The surface this nanobody covers is helical, with acidic side chains set among polar, basic and hydrophobic ones. It belongs to the target, a lysozyme inhibitor LprI-like N-terminal domain-containing protein from Xanthomonas. All structures and binding effects described here are computed rather than measured.

Target sequence: MKRNTMLALVVVLGGLPALAHAQDCEEGATTAAQVRNCLSGKDDALLDKAYAETLRRARTQDATLAPKLSLAQASWLKFAQDSCEYTVASSTLQTNSNDARLMCMQTFIQARIRVLNGYQRALEQER

Starting nanobody: QVQLQESGGGLVQPGGSLRLSCAASGTTFSGLKMGWYRQAPGKERELVASILSFGNARYAESVEGRFTISRDNVKNTLYLQMNSLKPEDTAMYYCRDIYADSWGQGTQVTVSS

Co-folded model of the target and the binder:
Amino acid sequence: MKRNTMLALVVVLGGLPALAHAQDCEEGATTAAQVRNCLSGKDDALLDKAYAETLRRARTQDATLAPKLSLAQASWLKFAQDSCEYTVASSTLQTNSNDARLMCMQTFIQARIRVLNGYQRALEQER
Amino acid sequence: QVQLQESGGGLVQPGGSLRLSCAASGTTFSGLKMGWYRQAPGKERELVASILSFGNARYAESVEGRFTISRDNVKNTLYLQMNSLKPEDTAMYYCRDIYADSWGQGTQVTVSS
């Protein structure tokens, strides 16, 4: 038995990326818009990293998986953007619509990262 | 599949400016995630800037404050405004549809006195 309770605790203790994002972006910001733009950029970078790793693993297992993953990602992006336009258009709030779109997209991005991480784990298990 | 064509590269002096353009054809531009990449001789291709349809832009630290990415969804054109150019900005610059993994042929930017 190589793994122990301390290794599991270390993994759990490392699991607060959303709070780290907020703290980093607030430190240098003077406006709420600067914080939102910074948070959106960090989530976007994490999404691209997750997609790139998933694509790399898919190519290693079976070259025919890559175009399927690329299509799924493009379809997801279109769905997310259209969904957020509906959310903004149907809202009764009197807020900046660009800010509302960015916040809406952040929710979709965070969910998509979880899906991509699930794809990565499934590819690893099949080895 | 979108086809991409870059233009606007050239020779400039340090401190100068250039504006790169990337024309997309074969599909509408809106809804795509687009980016500019560059490759200096002997180096790996690197992200310079990326943009979503909502105008949310992201930049490499090395170009922060000097470069501005933008898009015109009516003209299906991606732009990179490059100001305060330095010799280390010398590279072939590529336009990319990021998730389709589609690249243009590139446009050369050379910054030298």

Numbering runs sequentially along each chain and follows no antibody scheme. Every mutation is in the binder, and each variant is made from the running best, initially the starting design.

At the start, binder K33 forms salt bridges with target D44 and D48, and binder R58 also pairs with that D48. Binder G31, S53 and F54 gather around target Q81, while binder Y99 lies against target Y51, Q73 and L77.

## Variant 1: positions 50, 56 and 99

The modeled complex suggests that S to Y at position 50, N to H at position 56 and Y to M at position 99 together loosen binding greatly. In CDR2, S50 only grazes target D44, while binder N56 hydrogen-bonds to target S40. In CDR3, methionine removes a ring and the hydroxyl that bonds to target D48. No reliable pose emerges, and the blame cannot be divided.

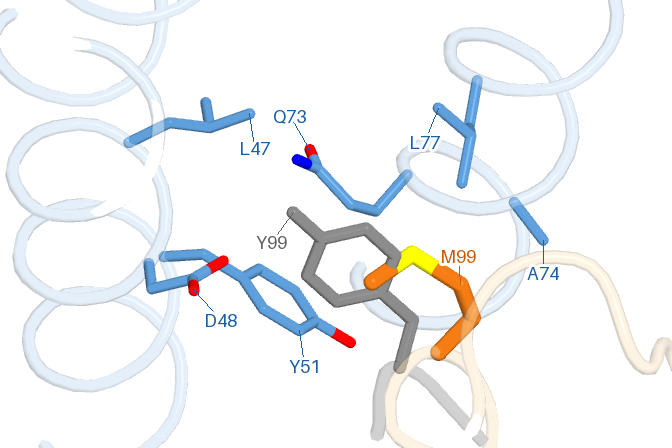
Y to M at position 99 near target D48, Y51 and L77, with the old side chain gray, the new one orange and target residues blue. Dashes in these pictures mark polar contacts in a single prediction; the text follows the consensus of the predictions, so the two can differ.

## Variant 2: position 58

When R to Y at position 58 is introduced into the running best, predicted binding declines sharply. This CDR2 arginine rests on target G41 and A45 and pairs with target D48. The variant cannot be placed with confidence, but losing a positive charge beside an acidic patch is a likely cause.

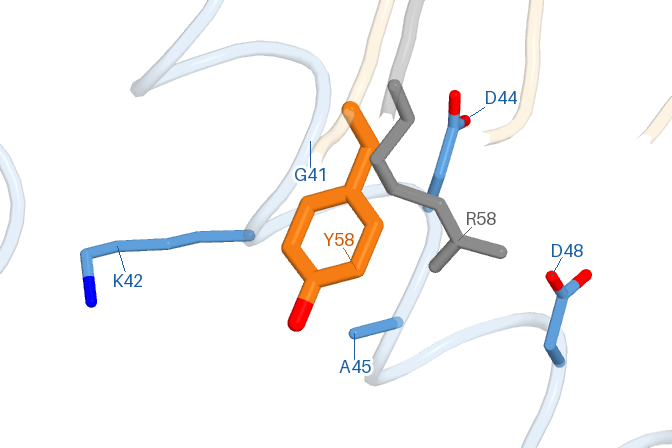
R to Y at position 58, beside target G41, D44, A45 and D48.

## Variant 3: positions 31, 53 and 99

For G to T at position 31, S to V at position 53 and Y to G at position 99, the model expects binding to fall steeply. Beforehand, binder S53 and the G31 backbone both hydrogen-bond to target Q81. Glycine at 99 removes a broadly packed ring, which may be costly, but there is no dependable pose and no mutation is isolated.

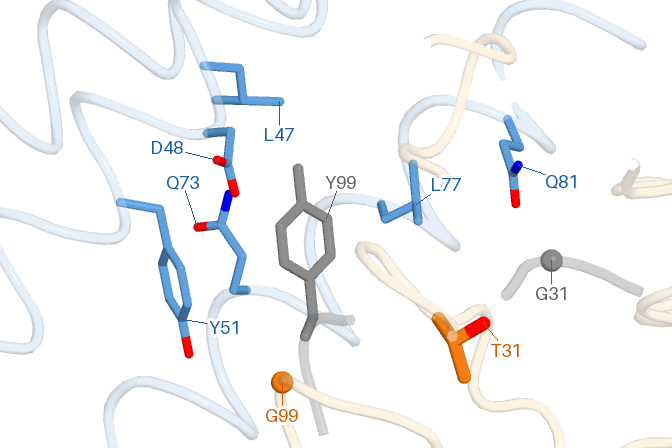
Y to G at position 99 and G to T at position 31, with target Y51, L77 and Q81.

## Variant 4: position 33

The predicted annotation for K to G at position 33 is strongly affinity-reducing. This CDR1 lysine bridges two carboxylates, target D44 and D48. Glycine offers neither charge nor reach, which plausibly explains why the variant finds no convincing pose.

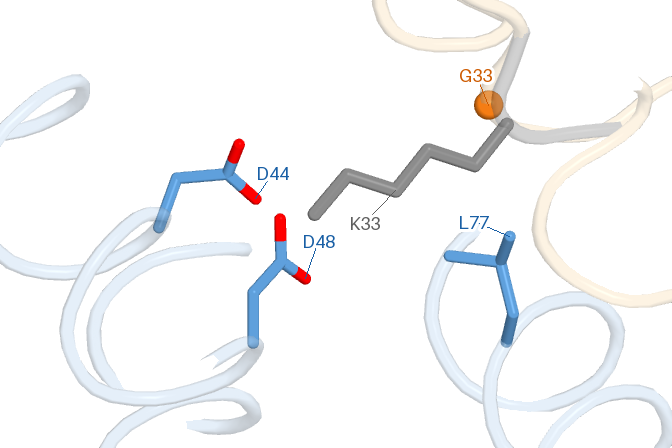
K to G at position 33, laid onto the earlier pose near target D44 and D48.

## Variant 5: position 99

If Y to F at position 99 goes ahead, the running best is expected to remain by far the better binder. Phenylalanine keeps the ring but lacks the hydroxyl that bonds to target D48. The hydroxyl therefore seems to matter, although without a trustworthy pose we cannot say that this particular bond is the reason.

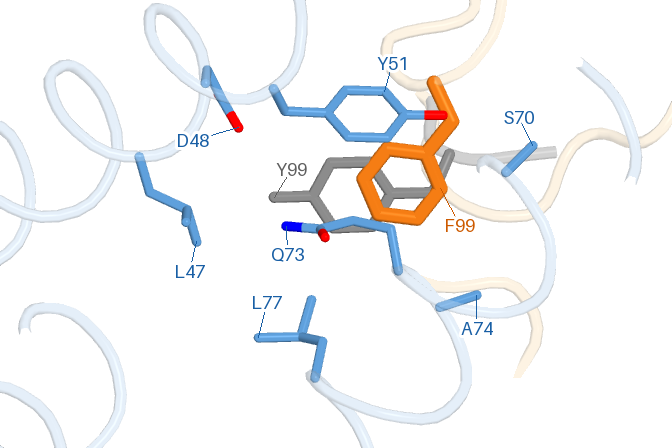
Y to F at position 99, among target D48, Y51, Q73 and L77.

## Variant 6: position 54

As I read the prediction, F to I at position 54 is a loss for binding. The CDR2 ring lies against target Q81, E85 and R101. A flat ring probably covers these long side chains better than branched isoleucine does, though the new contacts are uncertain.

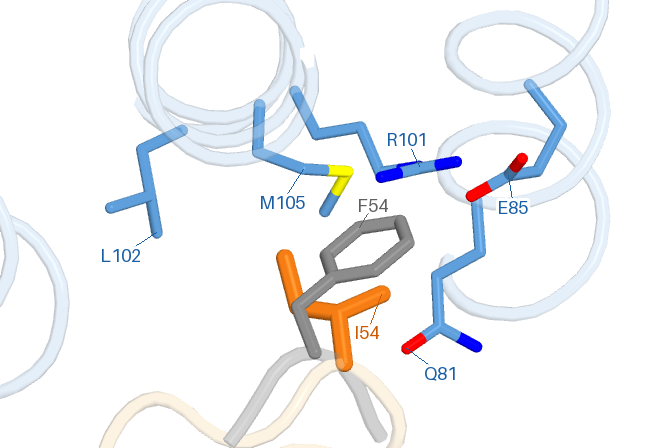
F to I at position 54, laid onto the earlier pose beside target Q81, E85 and R101.

## Variant 7: position 29

The modeled complex suggests that F to I at position 29 tightens binding. Neither residue at this CDR1 position keeps steady contact with the target. Elsewhere, binder S53 gains packing against target Q81, and binder Y99 loses its hydrogen bond to target D48. These contacts do not readily explain the gain. The variant becomes the running best.

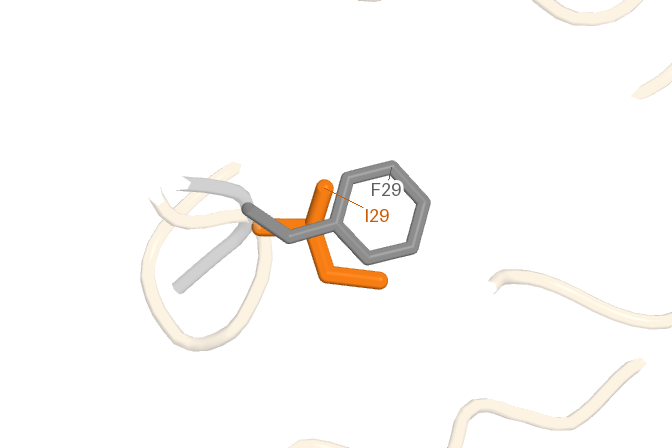
F to I at position 29, with no target residue close enough to draw.

## Variant 8: positions 50, 58 and 99

When S to A at position 50, R to T at position 58 and Y to A at position 99 are introduced, predicted binding declines severely. Binder R58, by now paired with both target D44 and D48, loses its charge, and position 99 loses its ring. No reliable pose results. The outcome fits variants 2 and 5, though the separate contributions are unknown.

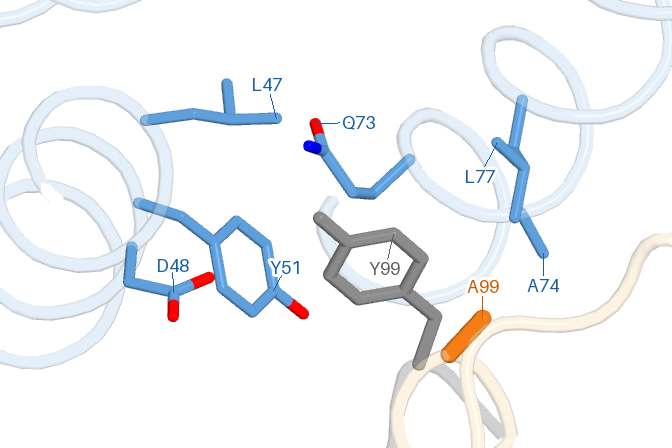
Y to A at position 99, laid onto the earlier pose near target Y51, Q73 and L77.

## Variant 9: position 53

For S to V at position 53, the model expects binding to rise. Serine hydrogen-bonds to target Q81, whereas valine, in a shifted pose, rests against target L77 and makes a backbone hydrogen bond with target D44. Binder F54 moves from target Q81 and R101 to target S40 and D43. Hydrophobic contact at 53 plausibly helps, and V53 joins I29 in the running best. The same mutation appears in variant 3, so a losing combination can hide a useful change.

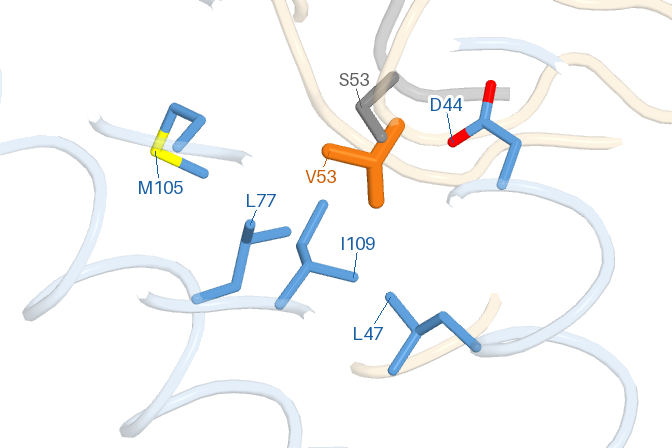
S to V at position 53 near target D44 and L77, with the old binder laid onto the new pose.

## Variant 10: position 52

The computed annotation for L to I at position 52 is affinity-reducing. This CDR2 leucine lies against target D44 and D48, while isoleucine only brushes target D44, L77 and Q81. The pose shifts, and binder V53 loses its new packing and backbone bond. Branching nearer the backbone may fit poorly here.

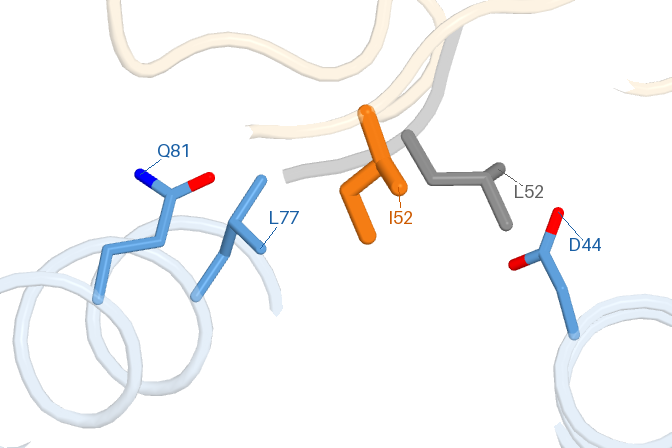
L to I at position 52 near target D44, L77 and Q81, with the old binder laid onto the new pose.

## Variant 11: positions 31, 53 and 56

If G to Y at position 31, V to Y at position 53 and N to Y at position 56 go ahead, the running best is predicted to be far outperformed. Binder Y31 keeps the backbone bond to target Q81 and adds packing against target K78. Binder Y53 trades valine's contacts for target S40, Q81, M105 and I109, and hydrogen-bonds to the S40 backbone. Position 56 gives up a hydrogen bond to target D44 and instead covers target R36, N37 and S40.

The pose shifts again, restoring the salt bridge from binder K33 to target D44 and setting binder F54 against target Q81 and E85. Tyrosine's broad ring and polar tip seem suited to this mixed surface, but no one mutation can take the credit. All three are carried forward.

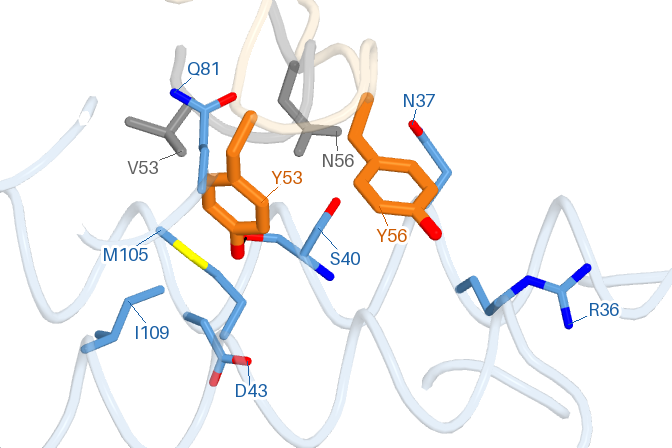
V to Y at position 53 and N to Y at position 56, with target R36, N37, S40, M105 and I109.

## Variant 12: positions 32, 53 and 56

The way I see the model, L to I at position 32, Y to G at position 53 and Y to V at position 56 are a large loss for binding. Position 32 remains marginal. Binder G53 makes only a backbone bond to target Q81, and binder V56 touches target S40 and D44 instead of reaching R36 and N37. Reduced coverage is the likely cost.

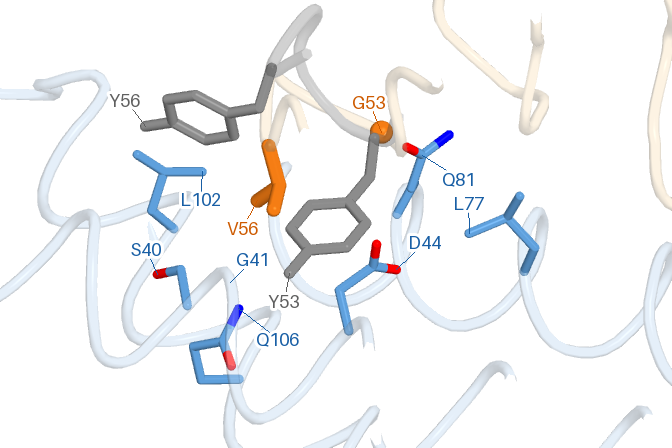
Y to G at position 53 and Y to V at position 56, near target S40, D44 and Q81.

## Variant 13: positions 32, 56 and 99

The modeled complex suggests that L to F at position 32, Y to R at position 56 and Y to F at position 99 loosen binding greatly. Binder F32 reaches target A74, binder R56 pairs with target D44, and binder F99 stays packed. However, binder K33 and L52 lose their contacts with that D44. The new arginine may compete for it, though the missing hydroxyl at 99 is also a suspect.

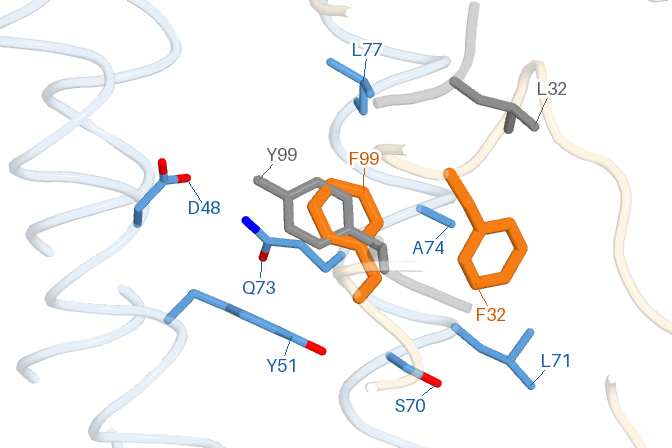
Y to F at position 99 and L to F at position 32, near target Y51, A74 and L77.

## Variant 14: positions 52, 53 and 101

When L to V at position 52, Y to L at position 53 and D to H at position 101 are introduced, modeled binding declines sharply. Binder V52 still meets target D44, and position 101 in CDR3 stays peripheral. Binder L53 retains target Q81 and M105 but loses target S40 and I109, suggesting that hydrophobicity may not replace tyrosine's reach and hydrogen bond. That mutation is not isolated, however.

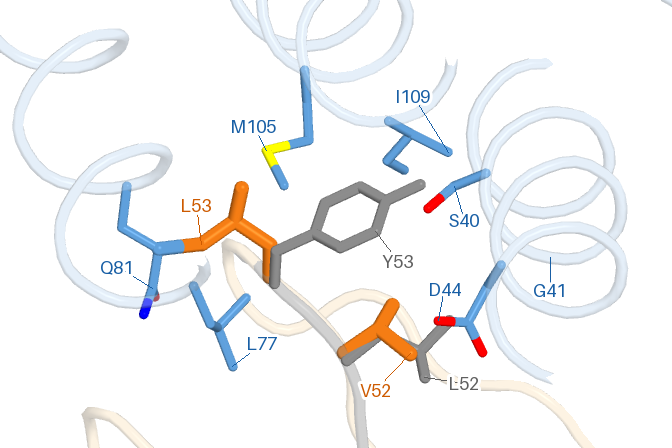
Y to L at position 53 and L to V at position 52, with target S40, D44, Q81 and M105.

## Variant 15: positions 53, 58 and 99

For Y to S at position 53, R to N at position 58 and Y to N at position 99, the model expects binding to fall a long way. Small polar side chains replace two packed rings and a charge paired with target D44 and D48. These combined losses probably explain why no credible pose remains.

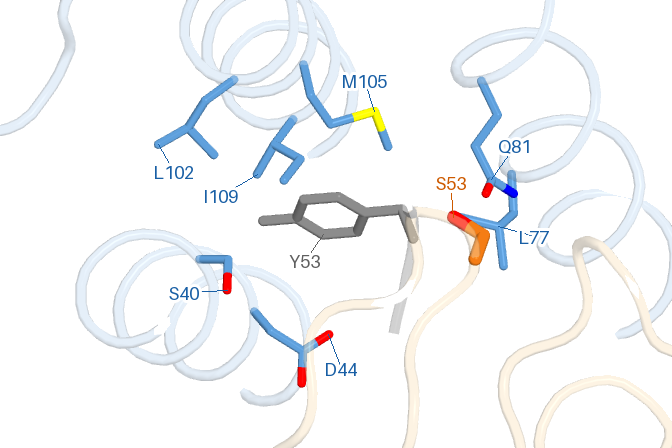
Y to S at position 53, laid onto the earlier pose near target S40, Q81 and M105.

## Variant 16: position 31

The predicted annotation for Y to L at position 31 is affinity-reducing. Leucine only skims target K78, and the backbone bond to target Q81 disappears. An aromatic face probably suits the lysine's long hydrocarbon stem better.

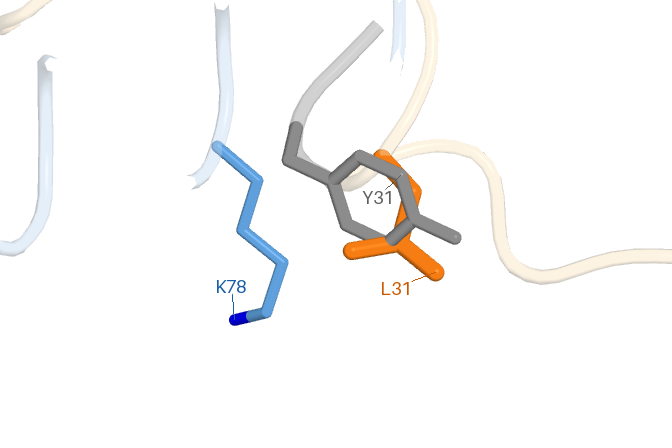
Y to L at position 31 beside target K78, with the old binder laid onto the new pose.

## Variant 17: positions 31, 54 and 99

If Y to G at position 31, F to L at position 54 and Y to F at position 99 go ahead, the running best is expected to be much the better binder. Binder G31 loses target K78 and Q81. Binder L54 keeps target R101 and M105 but lets go of target Q81 and E85. Binder F99 retains most of its packing, while binder Y53 loses its bond to target S40. The damage appears to be spread over several sites.

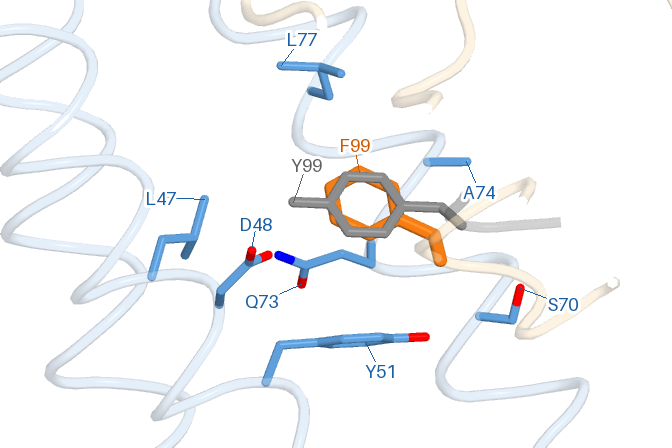
Y to F at position 99, surrounded by target Y51, S70, Q73 and L77.

## What the target wants

The overall best is variant 11, predicted to bind far better than the start, with a confidently modeled interface. It carries F to I at position 29, G to Y at position 31, S to Y at position 53 and N to Y at position 56.

Final sequence: QVQLQESGGGLVQPGGSLRLSCAASGTTISYLKMGWYRQAPGKERELVASILYFGYARYAESVEGRFTISRDNVKNTLYLQMNSLKPEDTAMYYCRDIYADSWGQGTQVTVSS

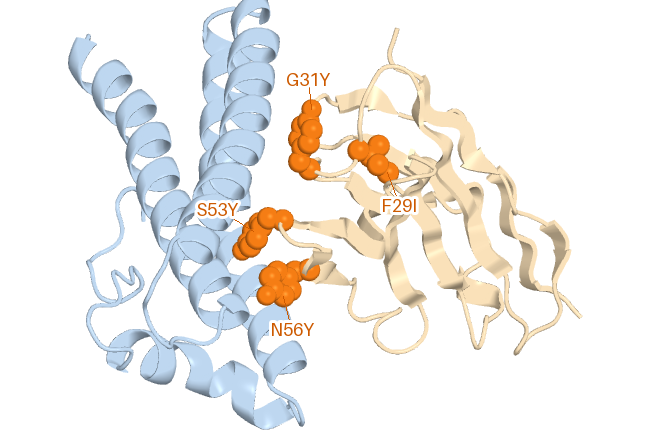
The whole final complex, with the target pale blue, the binder pale orange and side chains that differ from the start as orange spheres.

The predictions favor positive charges at binder 33 and 58, facing target D44 and D48, with leucine at binder 52 alongside. Around these they favor aromatic binder residues: Y31 on target K78, Y53 spanning target S40 to M105 and I109, F54 over target Q81, E85 and R101, and Y99 against target Y51, Q73 and L77. Binder Y56 extends coverage to target R36 and N37, although it and Y53 are tested only in combinations. Isoleucine is favored at binder 29 despite making no steady contact.

The predictions argue against removing either positive charge, exchanging the interface rings for smaller side chains, branching near the backbone at position 52, or dropping the hydroxyl at position 99.